# An antibody Fv against an Asp23/Gls24 family protein

A surface made of helices and a glycine-rich loop poses a mixed chemical problem. Small residues leave little side chain to grip, while neighbouring charged groups need polar partners if they are to give up their water. The target here, an Asp23/Gls24 family envelope stress response protein from Microbacterium sp., presented such a surface to an antibody Fv.

Target sequence: MSDLEPLARRVDDALRAVDGVVDVYAARPLAARVLRTTLDADAPLSAVTENTDGLTVEVSIGVTDASPSVDTARRAAIAVGEALGGTPASLTVRVSRVVRDAGAVGAGGVA

Starting Fv: VH: QVQLLESGGGLVQPGGSLRLSCAASGFTFDDFPMSWVRQAPGKGLEWVSGIGYITKITYYADSVKGRFTISRDNSKNTLYLQMNSLRAEDTAVYYCARVNLDLSFGWYFDYWGQGTLVTVSS VL: QSVLTQPPSASGTPGQRVTISCSGSSSNIKYGYVSWYQQLPGTAPKLLIYKNNERPSGVPDRFSGSKSGTSASLAISGLQSEDEADYYCSANDYIYYSEVFGGGTKLTVL

This is the structural model for those sequences.
């Protein structure tokens, strides 16, 4: 029962439900590629690890340019806390991609 | 002043349905996760269900999963619990509770309603 | 069925110090914050301790909490007759995806 994969999948699901998050990426792409091809094709994208100091959570997200990426990342951080059931964690949120929102042309375009 | 007022409890036969409501006032309802916690007569507290405020993702105790549905209407400052396929073991006082959540964590129930009694009996 | 284990009862005389234990696991108490709730007869629970050892406004400093490893403790010093109540511990749990409760401890003031 110390398997953290179900918790990491809850984190992935919570991130996908955040307004402005368009995609979730592997937080550790090399490790995820190895797991997918050799061990578990369903491996979660977010990384949740347990160490002596508590839980560590790393997430990588793609966001729209319809709102500031900092605001979307803050909402994503809160959603991760909800998925953890309020369990304390060291959290890193990486915005790995910003995509243009077609409905925001001219207001929030990045390119 | 924070207030949580539950309603909708009552007597219902096994297999029946009931919808509980919790009217919230005195705080910005939209900014807080919410939960239902129950207490069977003479027994301890049992968490039933919770709902987030950013994503509105819902969570359920295994004992109610598939039978109960938590929801919220932020425009009415109201939390709901739809209870279907009720069983005798669902007999309890049902409390609405506000969850305090911050990014340094420590979910806890800082305000509770007075509860509404649900009795499931033939 | 409670996830956290508390003694079902405790007792003391006025002025004494009483402790109530709460035993959990690595999925909850070890990494999560512990809360304590007081439930006076016929009333709703009330937050007594949060974040392991913090008191909300209005809770006397004779109530204190502590946590070590997978266990937590509520201490009540200077016991008074109005402290007669049920006491519940609670913690965050990442396996059950929820707050989990102890079974409760009925405190009797003799």
């Amino acid at each position: 029962m110390s398997d953290l994969e179900p918790l990491a999948r809850r984190v992935d699901d919570a991130l996908r439900a955040v307004d402005g998050v368009v995609d979730v990426y592997a937080a550790r792409p090399l490790a995820a590629r190895v797991l997918r091809t050799t061990l578990d094709a369903d491996a979660p994208l977010s990384a949740v690890t347990e160490n002596t100091d508590g839980l560590t959570v790393e997430v990588s997200i793609g966001v729209t340019d319809a709102s500031p990426s900092v605001d979307t990342a803050r909402r994503a951080a809160i959603a991760v806390g909800e998925a953890l059931g309020g369990t304390p964690a060291s959290l890193t949120v990486r915005v790995s991609r910003v995509v243009r929102d077609a409905g925001a042309v001219g207001a929030g375009g990045v390119a | 002043q924070v207030q949580l007022l539950e309603s909708g409890g009552g007597l219902v036969q096994p297999g029946g349905s009931l919808r509980l409501s919790c009217a919230a006032s005195g705080f910005t309802f939209d900014d807080f996760p919410m939960s239902w916690v129950r207490q069977a007569p003479g027994k301890g507290l049992e968490w039933v269900s919770g709902i987030g405020y950013i994503t509105k993702i819902t969570y359920y105790a295994d004992s109610v999963k598939g039978r109960f549905t938590i929801s919220r209407d932020n425009s009415k400052n109201t939390l709901y619990l739809q209870m279907n396929s009720l069983r005798a073991e669902d007999t309890a006082v049902y409390y609405c509770a506000r969850v305090n959540l911050d990014l340094s964590f420590g979910w806890y129930f800082d305000y509770w309603g007075q509860g509404t009694l649900v009795t499931v009996s033939s | 069925q409670s996830v956290l284990t508390q003694p079902p009862s405790a007792s003391g005389t006025p002025g004494q110090r009483v402790t109530i234990s709460c035993s959990g696991s690595s999925s909850n108490i070890k990494y999560g914050y512990v809360s304590w709730y007081q439930q006076l007869p016929g009333t709703a629970p009330k937050l007594l301790i949060y974040k392991n050892n913090e008191r909300p406004s209005g809770v006397p400093d004779r109530f204190s909490g502590s946590k070590s490893g997978t266990s937590a403790s509520l201490a009540i010093s200077g016991l008074q007759s109005e402290d007669e109540a049920d006491y519940y511990c609670s913690a965050n749990d990442y396996i059950y995806y929820s707050e989990v409760f102890g079974g409760g401890t009925k405190l009797t003031v003799l």

Every structure and outcome below was computed, and none was measured in an experiment. Binder residues carry the prefix H: or L: for the heavy or light chain, target residues have no prefix, and numbering is sequential along each chain. Each round was built on the running best, initially the starting Fv, and compared with it.

## Round 1: H:Leu101→Arg, H:Gly106→Asn and L:Gly32→His

All three original residues made only glancing contact: H:Leu101 with Glu82 and Gly86, H:Gly106 with Gly86, and L:Gly32 with Pro88. The triple variant showed far poorer predicted binding and was dropped. It could not be placed reliably on the target. Larger side chains may have crowded the loop around Gly86, but no single mutation could be blamed.

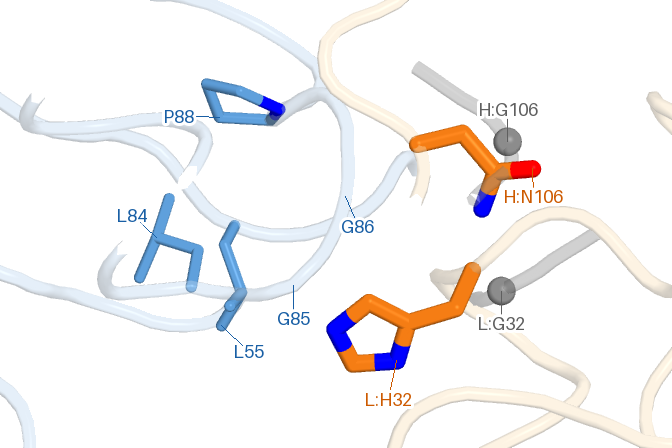
L:Gly32→His and H:Gly106→Asn near Gly85, Gly86 and Pro88, with old side chains in gray, new ones in orange and target residues in blue. The close-ups each come from a single predicted structure, whose polar contacts are dashed; some don't hold up in repeat predictions, and the text doesn't count them.

## Round 2: H:Phe105→Leu

In CDR-H3, H:Phe105 rested against Gly81 and Pro88. For binding to the target, leucine was predicted to be roughly neutral, and it was not kept. It made no lasting contact, which suggested that the ring's packing had contributed little.

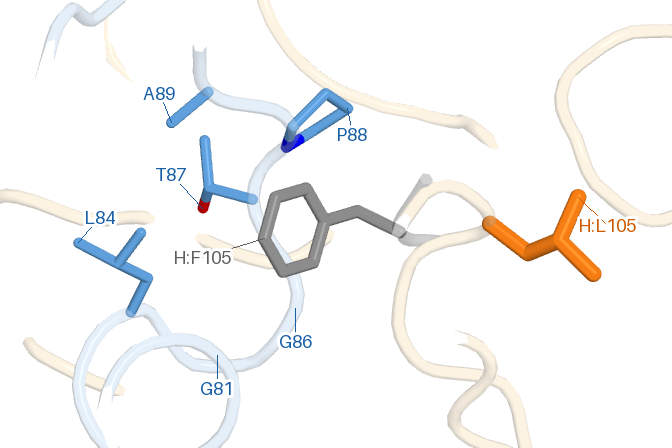
H:Phe105→Leu beside Gly81, Gly86 and Pro88.

## Round 3: H:Ile54→Arg, L:Ser26→Phe and L:Tyr33→Phe

H:Ile54 lay against Ile78 and hydrogen-bonded through its backbone to Glu82. L:Ser26 grazed Glu50, and L:Tyr33 covered Pro88. According to the prediction, these mutations made the binder far worse at holding the target, and they were discarded. No dependable binding geometry emerged. An arginine close to Arg75 was a plausible cause, although its effect was not isolated.

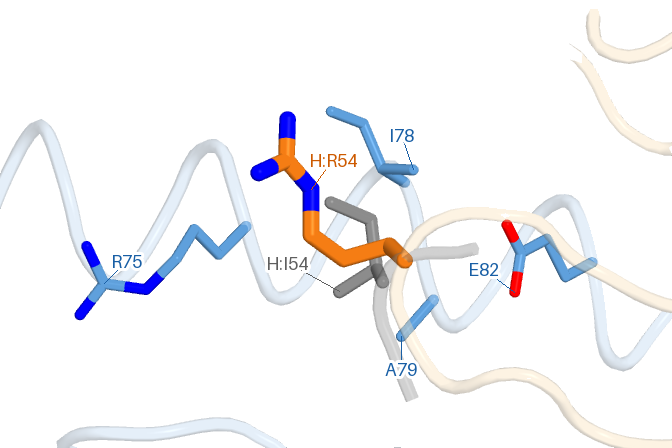
H:Ile54→Arg near Arg75, Ile78 and Glu82.

## Round 4: H:Phe105→Tyr

This mutation added a hydroxyl to the ring that contacted Gly81 and Pro88. The modelled interaction was essentially unaffected, and phenylalanine stayed. Like leucine, tyrosine found no steady partner, again suggesting a permissive position.

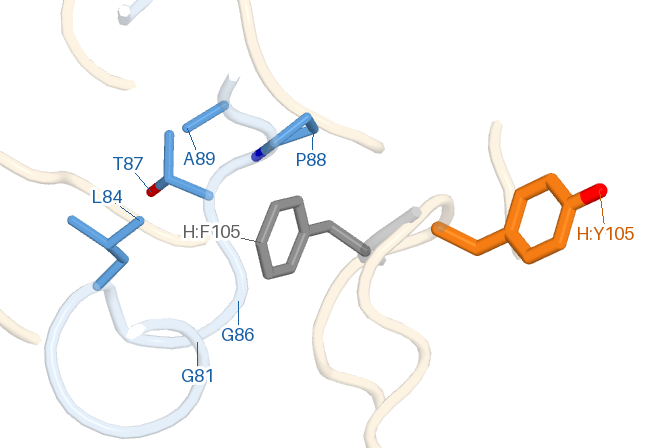
H:Phe105→Tyr beside Gly81, Gly86 and Pro88.

## Round 5: L:Tyr97→Arg

L:Tyr97, in CDR-L3, leaned on the helical residues Leu7 and Arg10. The arginine variant showed much poorer computed binding and was rejected. The complex was too uncertain to assign contacts, but a positive charge facing Arg10 would probably have been repelled.

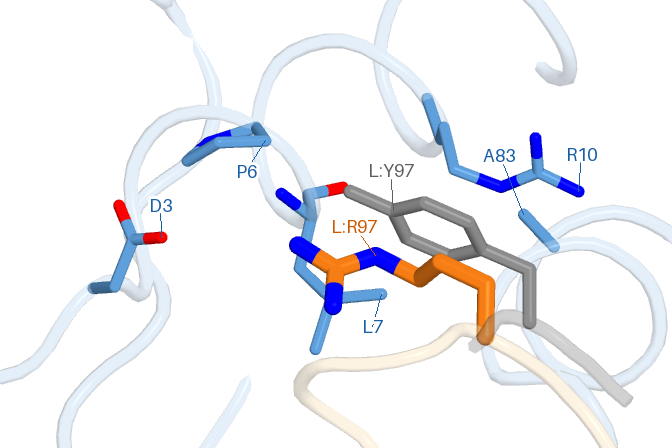
L:Tyr97→Arg near Leu7, Arg10 and Ala83.

## Round 6: L:Asn92→Ser

L:Asn92, also in CDR-L3, sat against Gly86 and Thr87. Serine was detrimental to predicted binding and was not adopted. It only brushed Gly85, Gly86 and Thr87, while H:Phe105 lost its packing against Pro88 and L:Tyr31 its packing against Glu50. The shorter side chain apparently filled too little space to keep the loop seated.

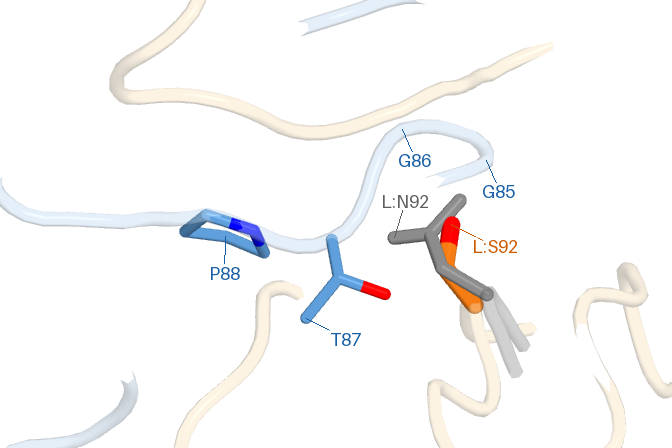
L:Asn92→Ser beside Gly85, Gly86 and Thr87.

## Round 7: H:Thr55→Gln

In CDR-H2, H:Thr55 fitted against Ala17 and Ala79 and hydrogen-bonded to Glu82. The predicted interaction suffered severely with glutamine, so threonine remained. The variant had no well-defined placement. Glutamine can also donate hydrogen bonds, but it was probably too long for a niche that suited threonine's compact methyl and hydroxyl.

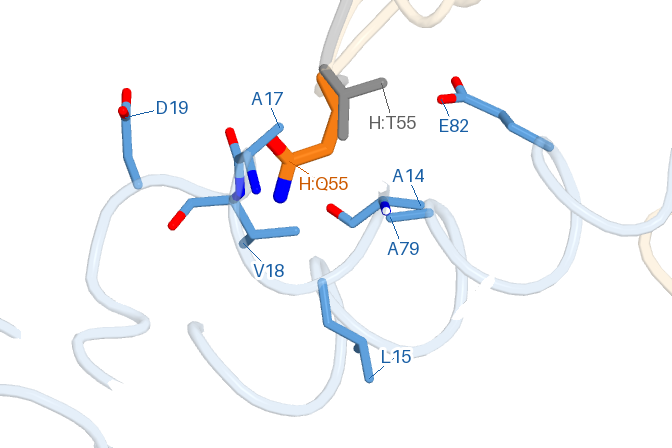
H:Thr55→Gln, laid onto the earlier design's pose, near Ala17, Ala79 and Glu82.

## Round 8: L:Ser26→Glu

L:Ser26, in CDR-L1, scarcely reached Glu50. The glutamate variant showed about the same predicted binding and was not retained. It brought a negative charge close to that of Glu50, but water may have screened the repulsion at this peripheral position.

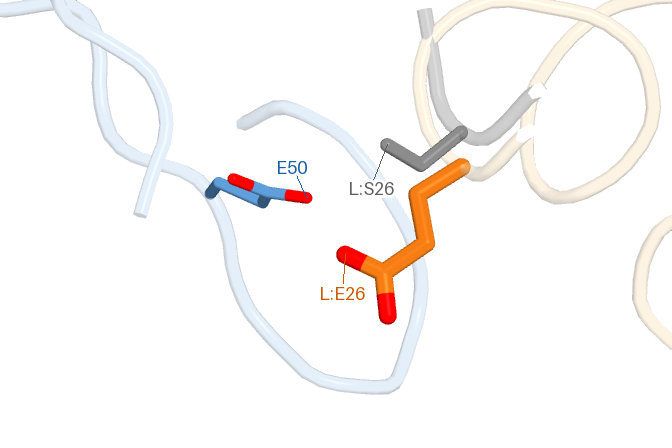
L:Ser26→Glu beside Glu50.

## Round 9: H:Tyr53→Phe, H:Thr55→Asn and H:Phe105→Val

H:Tyr53 contacted Ile78 and bonded through its backbone to Glu82. H:Thr55 engaged Ala17, Ala79 and Glu82, and H:Phe105 met Gly81 and Pro88. For computed binding, the combination was detrimental, and it was set aside.

H:Phe53 preserved both of tyrosine's interactions, H:Val105 made no stable contact, and H:Trp107 gained a backbone-to-backbone hydrogen bond with Gly86. H:Asn55 only skimmed its surroundings and lost the bond to Glu82. Given the glutamine result, position 55 was the likeliest source of the decline, though this remained an inference.

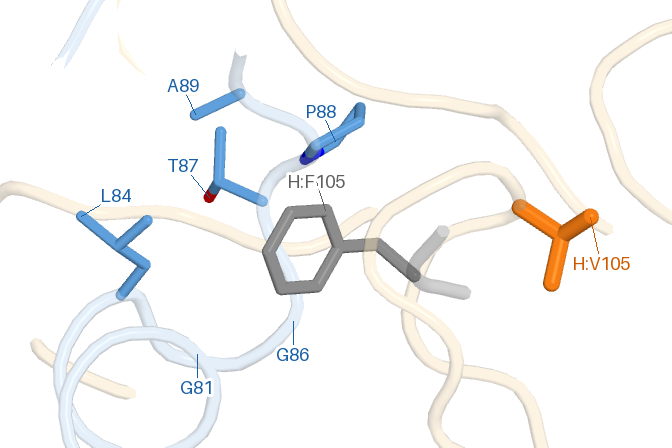
H:Phe105→Val near Gly81, Gly86 and Pro88.

## Round 10: H:Leu103→Val, L:Tyr31→Phe and L:Ile95→Trp

H:Leu103 lightly touched Ile78, and L:Ile95 had no consistent partner. L:Tyr31 lay across Glu50, Asp53 and Gly54 and hydrogen-bonded to the backbone of Asn51. According to the prediction, the binder became no better or worse at holding the target, so the running best stood.

L:Trp95 reached Asp3 and Pro6 and bonded through its backbone to Arg10, while H:Ile54 gained contact with Arg75. However, L:Phe31 kept only Glu50 and Gly54, H:Val103 disengaged, and H:Ile54 and H:Tyr59 lost hydrogen bonds to Glu82. Gains and losses may have cancelled.

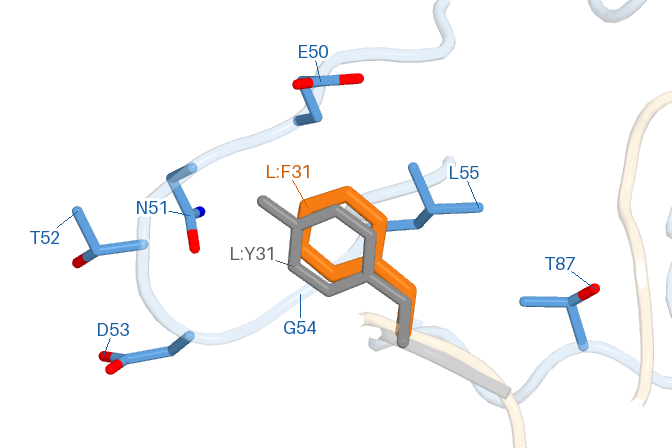
L:Tyr31→Phe beside Glu50, Asn51, Asp53 and Gly54.

## Round 11: H:Ile54→Asn

H:Ile54 offered its side chain to Ile78 and its backbone to Glu82. The modelled interaction suffered greatly with asparagine, and the mutation was dropped. No trustworthy arrangement of the complex was found. The two residues are similar in size, so the loss of isoleucine's nonpolar surface or β-branched shape was the probable cause.

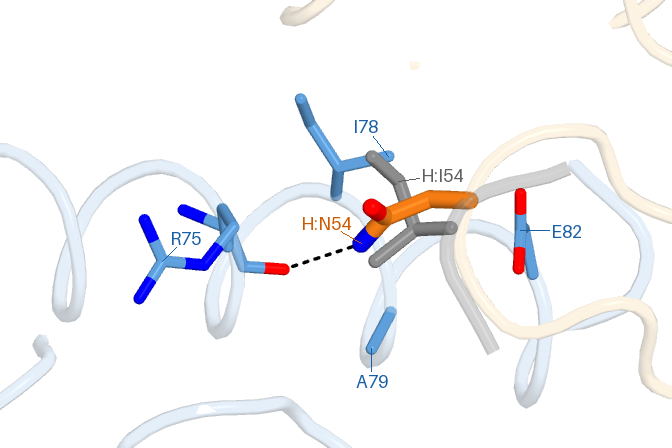
H:Ile54→Asn near Arg75, Ile78 and Glu82.

## Round 12: L:Tyr94→Phe

L:Tyr94, in CDR-L3, nestled among Leu4, Leu7, Leu55 and Thr87 and hydrogen-bonded to Glu50. The phenylalanine variant showed essentially unchanged predicted binding, and tyrosine stayed. The ring still met Leu4, Leu55 and Thr87, suggesting that the hydroxyl bond was dispensable while most of the hydrophobic packing survived.

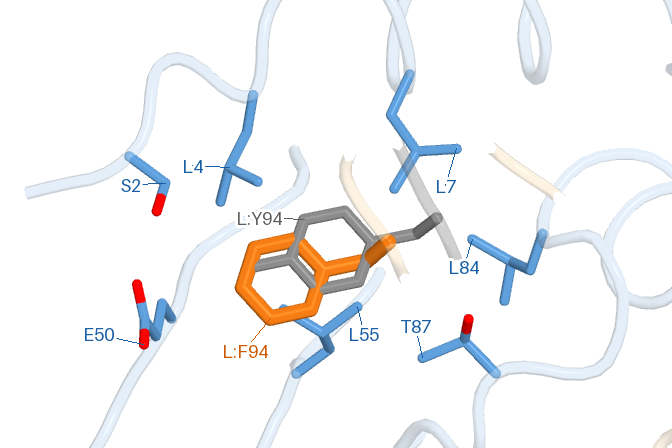
L:Tyr94→Phe among Leu4, Leu7, Glu50, Leu55 and Thr87.

## Round 13: H:Tyr53→Ala, H:Ile57→Leu and L:Asn92→Phe

H:Tyr53 engaged Ile78 and Glu82, H:Ile57 touched Ala14, and L:Asn92 met Gly86 and Thr87. For predicted binding, the combination was beneficial, and it became the running best.

H:Ala53 gave up Ile78 but kept the backbone bond to Glu82. H:Leu57 spanned Asp13 and Ala14, and L:Phe92 settled against Leu84 and Gly85. Elsewhere, H:Thr55 shifted its packing from Ala17 to Glu82, H:Tyr59 lost its bond to the Glu82 backbone, and H:Phe105 left Gly81. Fuller packing at L:92 would fit the earlier loss with serine, but the credit could not be divided among the mutations.

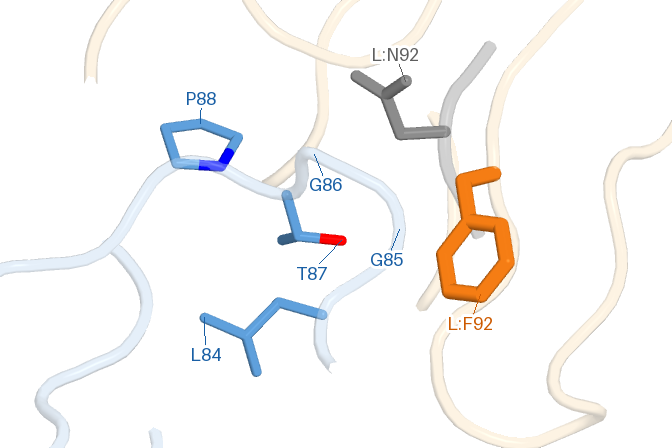
L:Asn92→Phe beside Leu84, Gly85, Gly86 and Thr87.

## Round 14: H:Ile54→Thr, H:Leu103→Phe and L:Tyr97→Thr

In the new running best, H:Ile54 contacted Arg75 and Ile78 and bonded to Glu82, while H:Leu103 lay on Ala77 and Ile78. L:Tyr97 touched Leu7, Arg10 and Ala83 and hydrogen-bonded to the Ala83 backbone. According to the prediction, the mutations left the binder about as good at holding the target, and none was carried forward.

H:Thr54 kept the backbone bond to Glu82 and also bonded to it through its side chain. H:Phe103 retained Ile78, and L:Thr97 met Pro6, Leu7 and Arg10, bonding through its backbone to the last. Threonine may have been tolerated because it preserved β-branching at H:54 and placed no positive charge at L:97, although compensation among the mutations was possible.

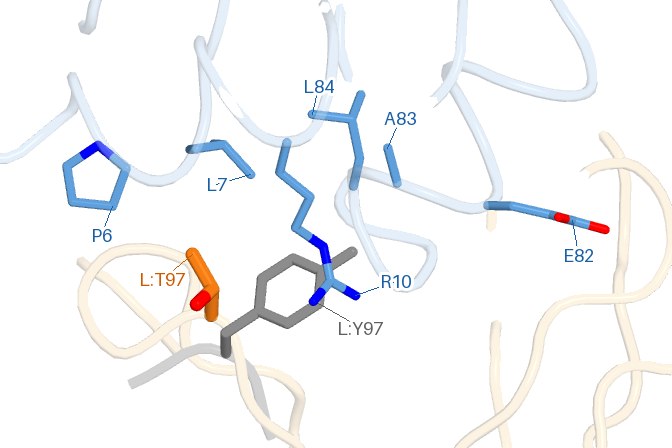
L:Tyr97→Thr near Pro6, Leu7, Arg10 and Ala83.

## Round 15: H:Ala53→Pro

H:Ala53 held the target only through its backbone hydrogen bond to Glu82. The computed interaction suffered heavily with proline, so alanine remained. The variant's position on the target was unresolved. Proline lacks an amide hydrogen and restricts the backbone, so it probably removed that bond and may have distorted CDR-H2.

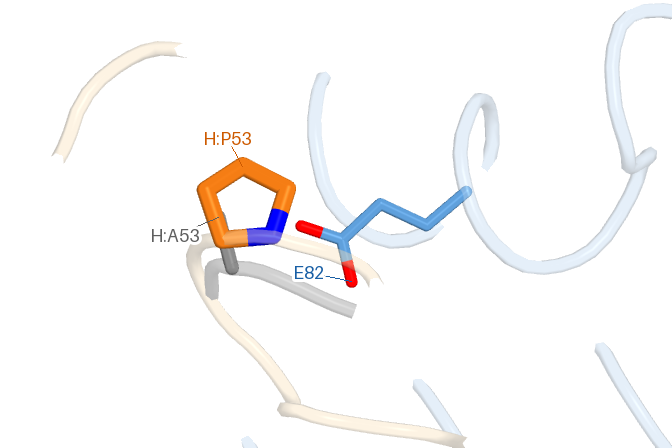
H:Ala53→Pro beside Glu82.

## Round 16: H:Trp107→Asn

H:Trp107, in CDR-H3, lay over Glu82, Gly85 and Gly86. The asparagine variant showed better predicted binding and became the running best. H:Asn107 fitted against Gly85 and hydrogen-bonded to its backbone, while H:Leu101 gained packing against Gly86. Glycine leaves its main chain accessible, so a small amide probably complemented this loop better than a bulky indole.

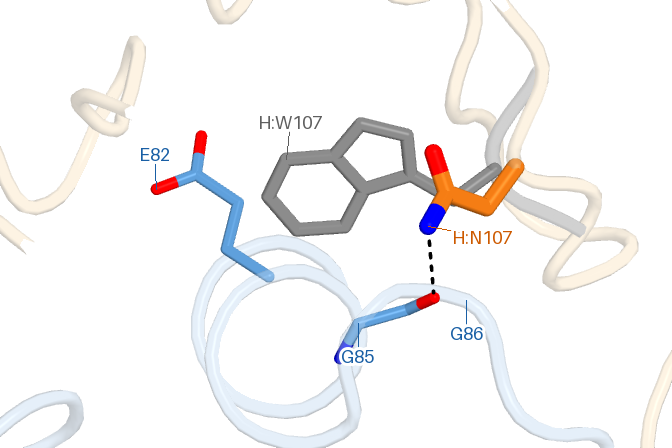
H:Trp107→Asn near Glu82, Gly85 and Gly86.

## The resulting design

The best design overall came from round 16 and carried H:Tyr53→Ala, H:Ile57→Leu, H:Trp107→Asn and L:Asn92→Phe. Its predicted binding was far better than that of the starting Fv, and its interface was modelled with confidence.

Final Fv: VH: QVQLLESGGGLVQPGGSLRLSCAASGFTFDDFPMSWVRQAPGKGLEWVSGIGAITKLTYYADSVKGRFTISRDNSKNTLYLQMNSLRAEDTAVYYCARVNLDLSFGNYFDYWGQGTLVTVSS VL: QSVLTQPPSASGTPGQRVTISCSGSSSNIKYGYVSWYQQLPGTAPKLLIYKNNERPSGVPDRFSGSKSGTSASLAISGLQSEDEADYYCSAFDYIYYSEVFGGGTKLTVL

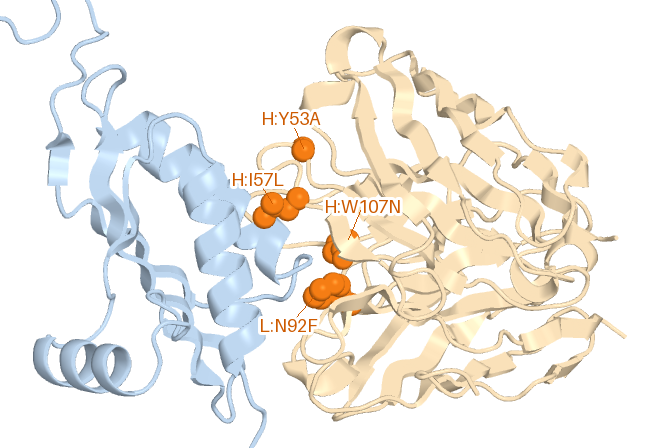
The whole final complex, with the target in pale blue, the binder in pale orange and side chains that differ from the start as orange spheres.

## What this target asked of a binder

The predictions favored a CDR-H2 arranged around Glu82, with backbone hydrogen bonds from H:53 to H:55 and a side-chain bond from H:Thr55. Alanine sufficed at H:53, a β-branched residue suited H:54, and H:Leu57 covered Asp13 and Ala14. Along Leu84 to Gly86, they favored a small amide at H:107 and, as part of a combined change, phenylalanine at L:92. An aromatic ring at L:94 occupied the leucine patch, an uncharged residue at L:97 faced Arg10, and L:Tyr31 covered the stretch from Glu50 to Gly54.

Single substitutions at H:105 and L:26 made little predicted difference. The choices to avoid, by the same predictions, were proline at H:53, asparagine and possibly arginine at H:54, glutamine and probably asparagine at H:55, serine at L:92, and arginine at L:97.